# Reshaping an antibody against a sulfur carrier protein

A phenylalanine just ahead of the glycine-rich tail marks one end of this site on a sulfur carrier protein. The starting binder, an antibody Fv, gathered its heavy-chain CDR-H2 loop around that ring.

Target sequence: MVKVNGKEADNAIGLSLEDFLISEGYLIDKIVVELNGEIMPKPQYKQTNIKDGDSLEVISFVGGG

Starting design: VH: QVQLVQSGAEVKKPGSSVKVSCKASGGNISDYLISWVRQAPGQGLEWMGWIIPYDGITNYAQKFQGRVIITADESSNTAYMELNSLKSEDTAVYYCAKRRLYNPYYSSSYHSHALDIWGQGTMVTVSS VL: DIVLTQTPLSLPVSLGDQASISCRSSQSLLNSNGNTYLHWYLQKPGQSPKLLIYKVSNRASGVPDRFSGSGSGTDFTLKISRVEAEDLGVYFCSQATSKLGYTFGAGTKLELK

Here is the predicted structure of the unmutated complex.
């Protein structure tokens, strides 16, 4: 089972992190992602595939820096 | 071994601003999340905000929203915290501290959300 | 907001004593990924805080095994099996979430009787 912000999201299994985030409508430049408790740098999104058992926390920031 | 070296102590008047620097050595600031935490004399630790320097995203504690500006300069490997409209209750030691971002070659060495390296602190005294 | 309550605020000891410090959270710190992001820091007199224990029970590099952390959910404990002089200072528990930033307990001062 995959969790995204605490909710089941098994439809994410096998997608790259980037593809999943875009498909969910996130603006990549305005988010921070934690994968299994670790902050994923944005350059890693394309080559990171979501696996069964993964836990994602996606946090959106208004205004950014 | 990573070190965070902060700028020197400051004495400020109420209503002014202070900008404290935090330079990383032995590591690249673009690999970190940099937090700022302050400690008033005889008091506990109070988180102010953080920055992820490589993309500039910031998160500020609500108490400091509108008064604190956290920035970073990758070319000088330095983060900054600016606190405006200073009051006497802003007298404190200001610390920067880091958390590592994910790296596929070091996943087993991560301290998961912990602030593993702290700067030496910068005393800011606000006196009328 | 998560509130961390430390007890006691002051803990007088003799060298060689066992010491026990409590940290209680206003809500569970158990993450949906099974991890608990409760950390302990030691601030020795005149120094910056240093990481002591991360994720409840894991000792940071260079931390002696007389330090142990335990707990789950809302209740956490730091124990020192035999207090040494270099252990004196203020101990802070901390929780870390990316959404809320960092929260610290008020601290427990470990000091000589």
């Amino acid at each position: 089972m995959v969790k995204v912000n605490g909710k089941e999201a098994d439809n994410a299994i096998g997608l790259s992190l980037e593809d999943f985030l875009i498909s969910e409508g996130y603006l990549i430049d305005k988010i921070v992602v934690e994968l299994n408790g670790e902050i994923m740098p944005k350059p890693q999104y394309k080559q990171t595939n979501i696996k069964d058992g993964d836990s994602l926390e996606v946090i959106s920031f208004v205004g950014g820096g | 071994q990573v070190q965070l070296v902060q700028s020197g102590a400051e004495v400020k008047k109420p209503g002014s601003s202070v900008k404290v620097s935090c330079k990383a050595s032995g590591g690249n600031i673009s690999d970190y999340l940099i937090s700022w935490v302050r400690q008033a004399p005889g008091q506990g630790l109070e988180w102010m905000g953080w920055i992820i320097p490589y993309d500039g995203i910031t998160n500020y504690a609500q108490k400091f929203q509108g008064r604190v500006i956290i920035t970073a300069d990758e070319s000088s490997n330095t983060a900054y915290m600016e606190l405006n409209s200073l009051k006497s209750e802003d007298t404190a030691v200001y610390y920067c501290a880091k958390r590592r971002l994910y790296n596929p070659y070091y996943s087993s060495s991560y301290h998961s959300h912990a602030l593993d390296i702290w700067g030496q602190g910068t005393m800011v005294t606000v006196s009328s | 907001d998560i509130v961390l309550t430390q007890t006691p605020l002051s803990l007088p000891v003799s060298l060689g004593d066992q010491a026990s410090i409590s940290c209680r959270s206003s809500q569970s710190l158990l993450n949906s990924n099974g991890n608990t992001y409760l950390h302990w820091y030691l601030q020795k007199p005149g120094q910056s805080p240093k990481l002591l224990i991360y994720k409840v029970s894991n000792r940071a590099s260079g931390v002696p095994d007389r330090f142990s952390g335990s707990g789950s959910g809302t209740d956490f404990t730091l124990k020192i099996s035999r207090v040494e002089a270099e252990d004196l200072g203020v101990y802070f528990c901390s929780q870390a979430t990316s959404k809320l930033g960092y929260t610290f307990g008020a601290g427990t001062k470990l000091e000589l009787k």

All structures and effects described here were computed from models of the interface, not measured. Numbering is sequential along each chain rather than by an antibody scheme. Each variant was built on the running best and compared with it.

## CDR-H2 and the surrounding loops

The first change was heavy-chain D55S, at an aspartate that formed a salt bridge with target K42. Following D55S, the binder was predicted to bind far more weakly. No reliable pose emerged, perhaps because serine was too short to engage the target here, and the aspartate stayed.

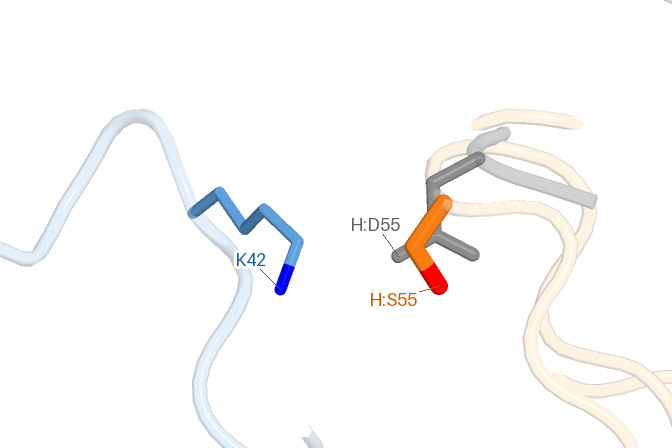
Heavy-chain D55S beside target K42, with the old side chain gray, the new one orange and target residues blue. Dashes in these pictures mark polar contacts in a single prediction; some don't hold up in repeat predictions, and the text doesn't count them.

Next came heavy-chain N59T + Y110L with light-chain S98R. Of the original residues, only N59 had a steady contact, against target F61. The variant was annotated as affinity-lowering in the predictions and dropped. Its pose was too uncertain to implicate any one change.

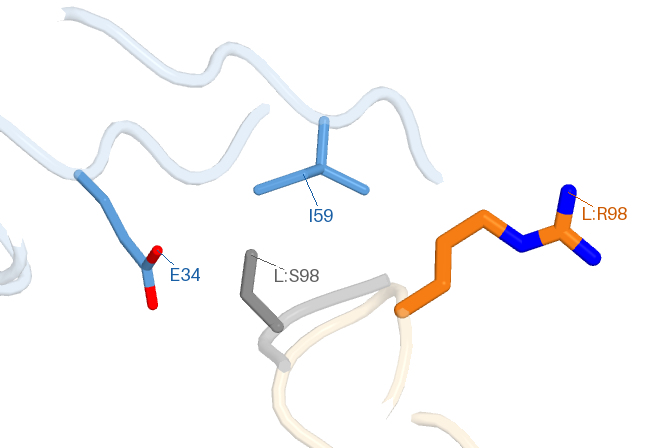
Light-chain S98R near target E34 and I59, with the variant laid onto the earlier design's pose.

Heavy-chain T58S + S107G were tried with light-chain Y37R. T58 had grazed target F61, G64 and G65, S107 had no lasting contact, and Y37 had brushed target N36 and G37. This variant was predicted to bind better and became the running best. In CDR-L1, R37 formed a salt bridge with target E34 and light-chain N33 settled against target S55, while S58 only skimmed F61. The charge pairing plausibly helped, though its share was not isolated.

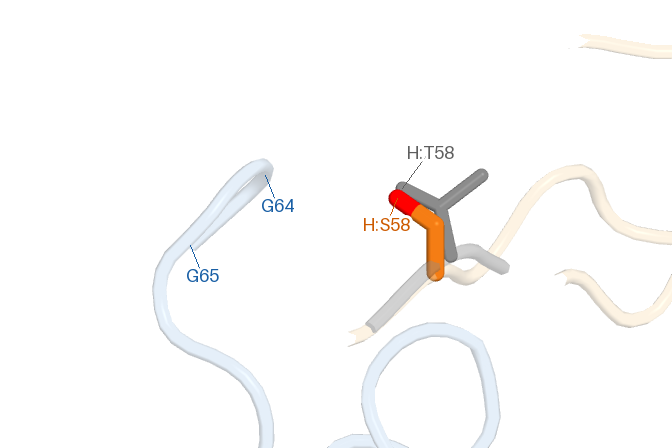
Heavy-chain T58S near target G64 and G65.

Heavy-chain Y54M replaced a tyrosine that lay against target P41 and hydrogen-bonded to the K42 backbone. With Y54M introduced, the model showed tighter binding, and the change was kept. Methionine covered target P41 and P43, while heavy-chain D55 took over the backbone bond and packed against P41 and K42. A flexible, nonpolar chain probably suited the prolines and left the aspartate more room.

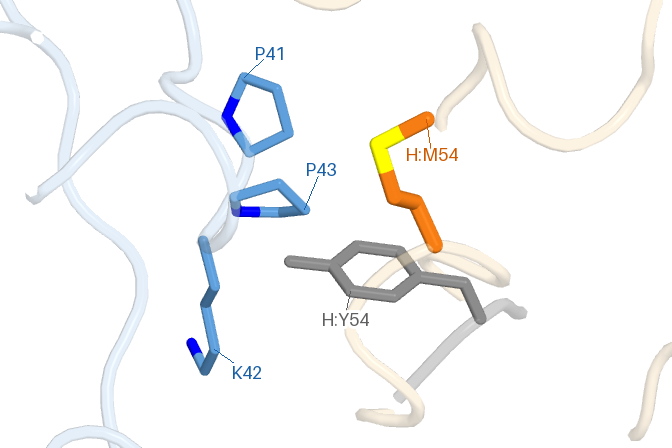
Heavy-chain Y54M with target P41, K42 and P43.

## The target's strands and F61

Light-chain S32L + N33K + K99V altered CDR-L1 and CDR-L3. S32 had only brushed the target, N33 had hydrogen-bonded to target S55, E57 and the G6 backbone, and K99 had bonded to the target's S60 backbone while resting on F61. In the computational screen, the combination was predicted to weaken binding greatly, and it was discarded. K33 made no steady contact, and V99 lay instead against target V32, E34, I39 and I59. The new packing apparently could not replace the lost hydrogen bonds.

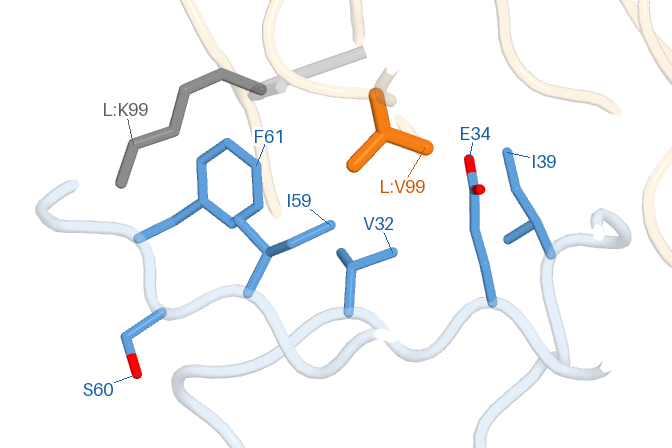
Light-chain K99V with target V32, E34, I39, I59, S60 and F61.

Heavy-chain S58T restored the original threonine where serine had no steady contact. What S58T did to predicted binding was weaken it, so serine stayed. Threonine grazed target G64 and G65, and light-chain K99 lost its hold on S60 and F61. The extra methyl group may have disturbed the fit near the tail, which suggests that T58S had contributed to the earlier gain.

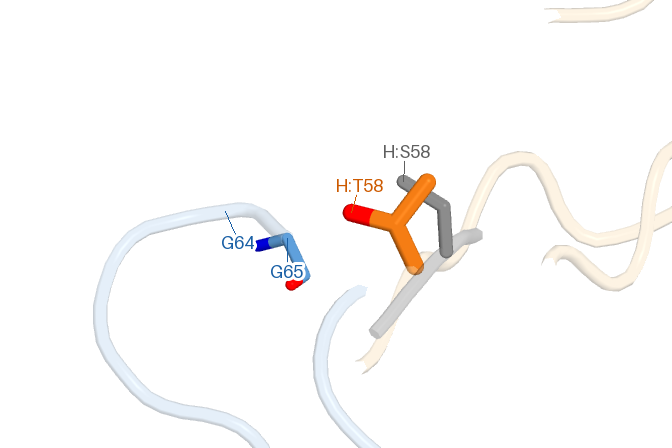
Heavy-chain S58T near target G64 and G65.

Heavy-chain M54F + L101P were combined with light-chain L100M. M54 had covered target P41 and P43, L101 had touched I39 and P41, and L100 had lain across V32, E34, I39 and I59. Following these changes, the binder was expected to bind far more weakly, and none was kept. The model found no dependable pose. Proline could have distorted CDR-H3, but the effects could not be separated.

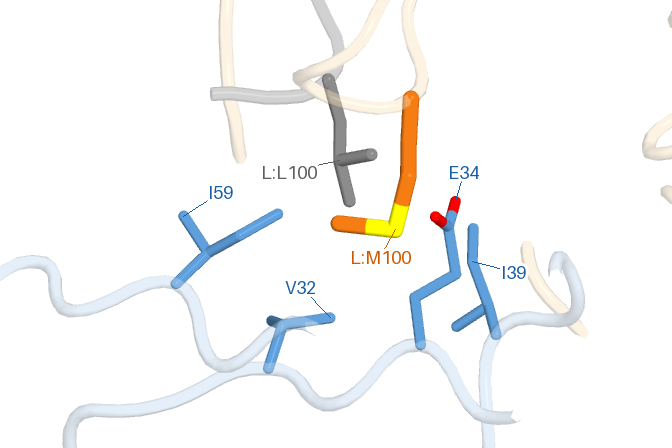
Light-chain L100M with target V32, E34, I39 and I59.

Heavy-chain W50M replaced a tryptophan resting against target F61. The variant was annotated as affinity-preserving in the predictions, and the running best stood. Methionine also packed against F61, now joined by light-chain L100, so nonpolar cover seemed to matter more than an aromatic ring.

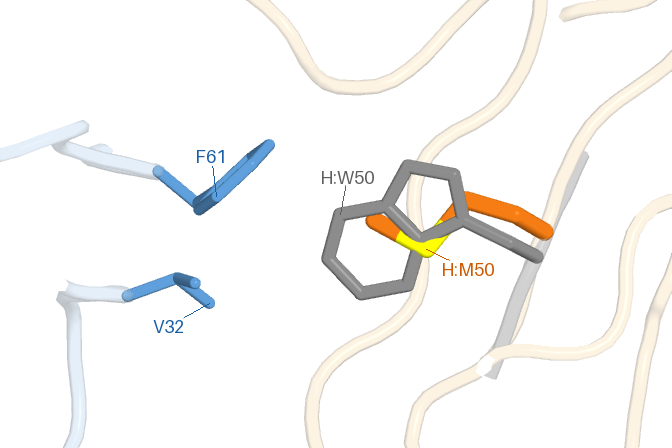
Heavy-chain W50M with target V32 and F61.

## The glutamates and the light chain

Light-chain A96R changed a CDR-L3 alanine that had no steady contact with the target. The A96R variant was predicted to bind better and became the running best. Arginine formed salt bridges with target E34 and E57, while heavy-chain S112 gained a hydrogen bond to target E38. The long, positive side chain probably succeeded by reaching acidic strand residues that alanine could not.

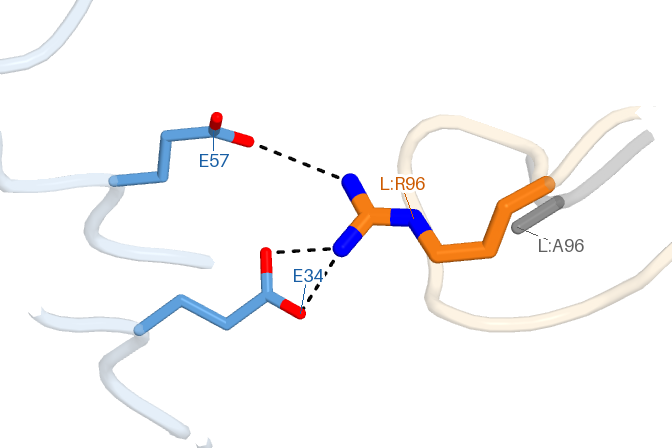
Light-chain A96R with target E34 and E57.

Heavy-chain M54L + R100Y came with light-chain N33Q. M54 had covered target P41 and P43, R100 had grazed E38, and N33 had hydrogen-bonded to S55 and the backbones of G6 and L56. With these introduced, predicted binding held steady, and the running best was unchanged. Leucine still covered the prolines, Q33 kept the bonds to S55 and L56, and Y100 had no lasting contact. The similar chemistry of the leucine and glutamine replacements likely preserved the fit.

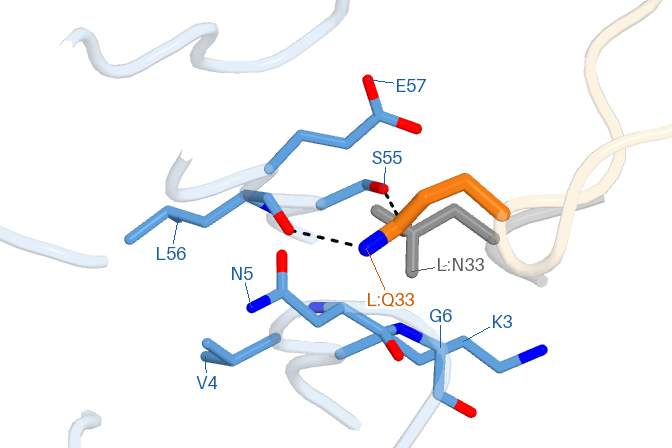
Light-chain N33Q with target N5, G6, S55, L56 and E57.

## Around the helix

Heavy-chain D55N neutralized an aspartate that packed against target P41 and K42, bonding to both the backbone and the charged tip of K42. In the screen, D55N was predicted to leave binding about unchanged, and it was not adopted. Asparagine gave up the salt bridge but hydrogen-bonded to the target backbone at M40 and K42. Taken with the serine result, this suggested that length and hydrogen bonding mattered more than negative charge.

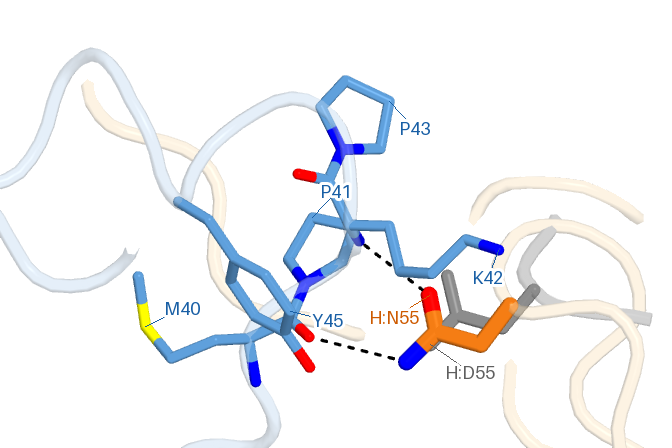
Heavy-chain D55N with target M40, P41 and K42.

Heavy-chain Y102D + P104L + S108R all fell in CDR-H3. Y102 had packed against target E38, M40 and Q44 and paired backbones with I39, P104 had touched Q44, and S108 had grazed E38. The predicted effect on binding was to weaken it severely, so the set was dropped. D102 kept the backbone pairing but lost Q44, L104 reached target Q44 and Q47, and R108 found no steady partner. Placing a carboxylate beside E38 may have been costly, although no variant tested that alone.

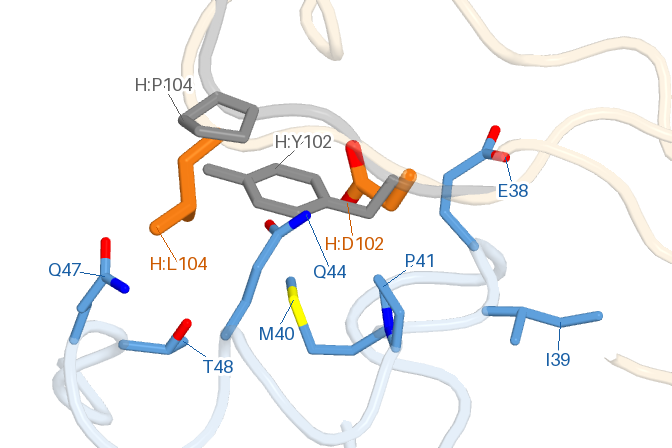
Heavy-chain Y102D + P104L with target E38, I39, M40, Q44 and Q47.

## The rim and the E34–I39 stretch

Light-chain S32N changed a serine that only skimmed target K3, N5 and G6. Following S32N, the binder was predicted to bind about as strongly as before, and serine remained. Asparagine likewise just brushed N5 and G6, as might be expected of a peripheral position.

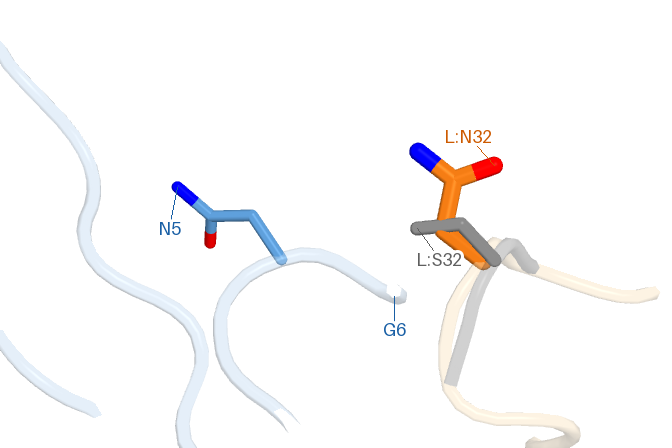
Light-chain S32N near target N5 and G6.

Heavy-chain D55R reversed the charge of the aspartate engaging target P41 and K42. The variant was annotated as affinity-lowering in the predictions and set aside. Arginine left those residues and hydrogen-bonded to the target backbone at I28 and I31, while heavy-chain I57 lost target V32. It was probably too long for this spot and poorly matched to the positive K42.

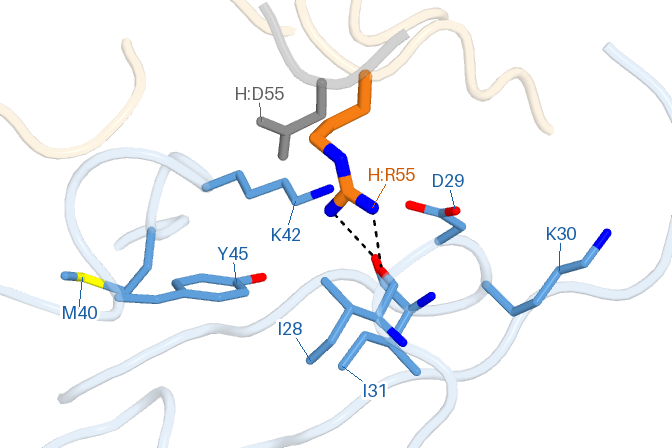
Heavy-chain D55R with target I28, I31 and K42.

Heavy-chain R99K + S108G were joined by light-chain N31E. R99 had formed a salt bridge with target E34, bonded to the G37 backbone and packed against I39. S108 had grazed target E38, and N31 had hydrogen-bonded to E57. This variant was predicted to bind worse and was not kept. K99 retained only I39, and E31 had no steady contact. Lysine may have lacked arginine's hydrogen-bonding reach, and E57 may have repelled the new glutamate.

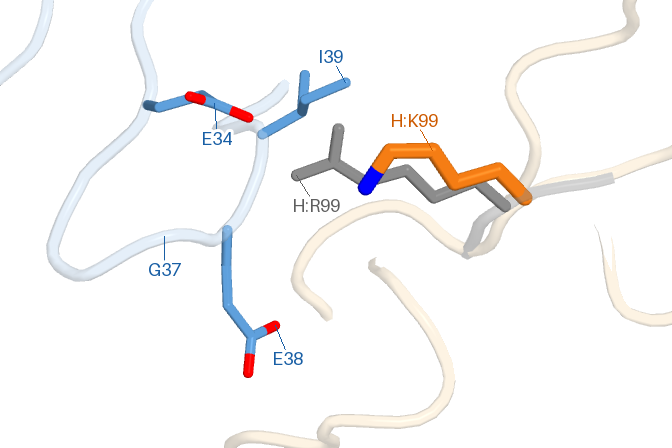
Heavy-chain R99K with target E34, G37, E38 and I39.

Heavy-chain S112A removed a hydroxyl that hydrogen-bonded to target E38. With S112A introduced, the model showed steady binding, and the running best stood. Alanine still packed against E38, so that hydrogen bond appeared dispensable.

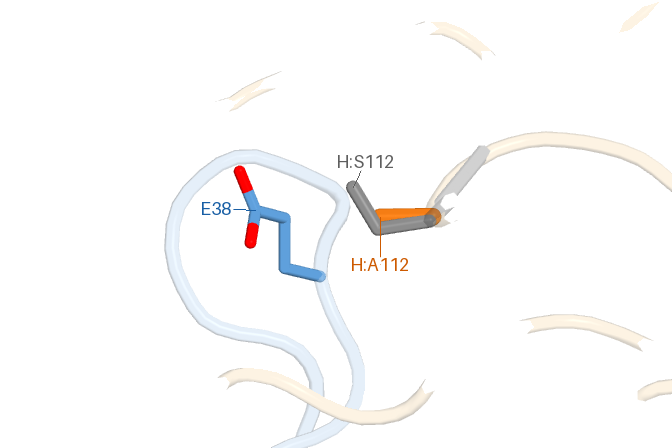
Heavy-chain S112A beside target E38.

## The whole interface

The overall best carried heavy-chain Y54M + T58S + S107G and light-chain Y37R + A96R. Its interface was confidently modelled, and it was predicted to bind far better than the starting design.

Final design: VH: QVQLVQSGAEVKKPGSSVKVSCKASGGNISDYLISWVRQAPGQGLEWMGWIIPMDGISNYAQKFQGRVIITADESSNTAYMELNSLKSEDTAVYYCAKRRLYNPYYGSSYHSHALDIWGQGTMVTVSS VL: DIVLTQTPLSLPVSLGDQASISCRSSQSLLNSNGNTRLHWYLQKPGQSPKLLIYKVSNRASGVPDRFSGSGSGTDFTLKISRVEAEDLGVYFCSQRTSKLGYTFGAGTKLELK

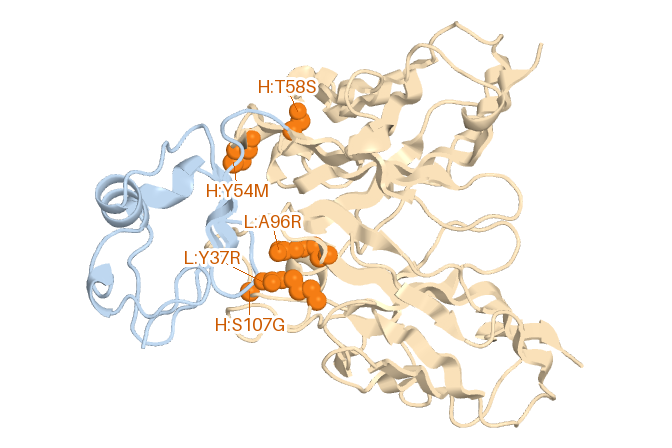
The final complex, with the target pale blue, the binder pale orange and side chains that differ from the start as orange spheres.

The predictions favored arginines facing the target's acidic strands, with light-chain R37 and R96 pairing with E34 and E57, and heavy-chain R99 with E34. At target P41 to P43, they favored methionine or perhaps leucine at heavy-chain 54, beside aspartate or asparagine at 55. Target F61 accepted tryptophan or methionine at heavy-chain 50, and serine was preferred to threonine at 58. The best model also kept nonpolar cover from heavy-chain L101 and Y102 and light-chain L100, along with hydrogen bonds from light-chain N31, N33 and K99.

The predictions disfavored serine or arginine at heavy-chain 55. Less certainly, since the evidence came from combined changes, they argued against proline at heavy-chain 101, acidic side chains beside target E38 or E57, and giving up the light chain's hydrogen bonds to the target backbone.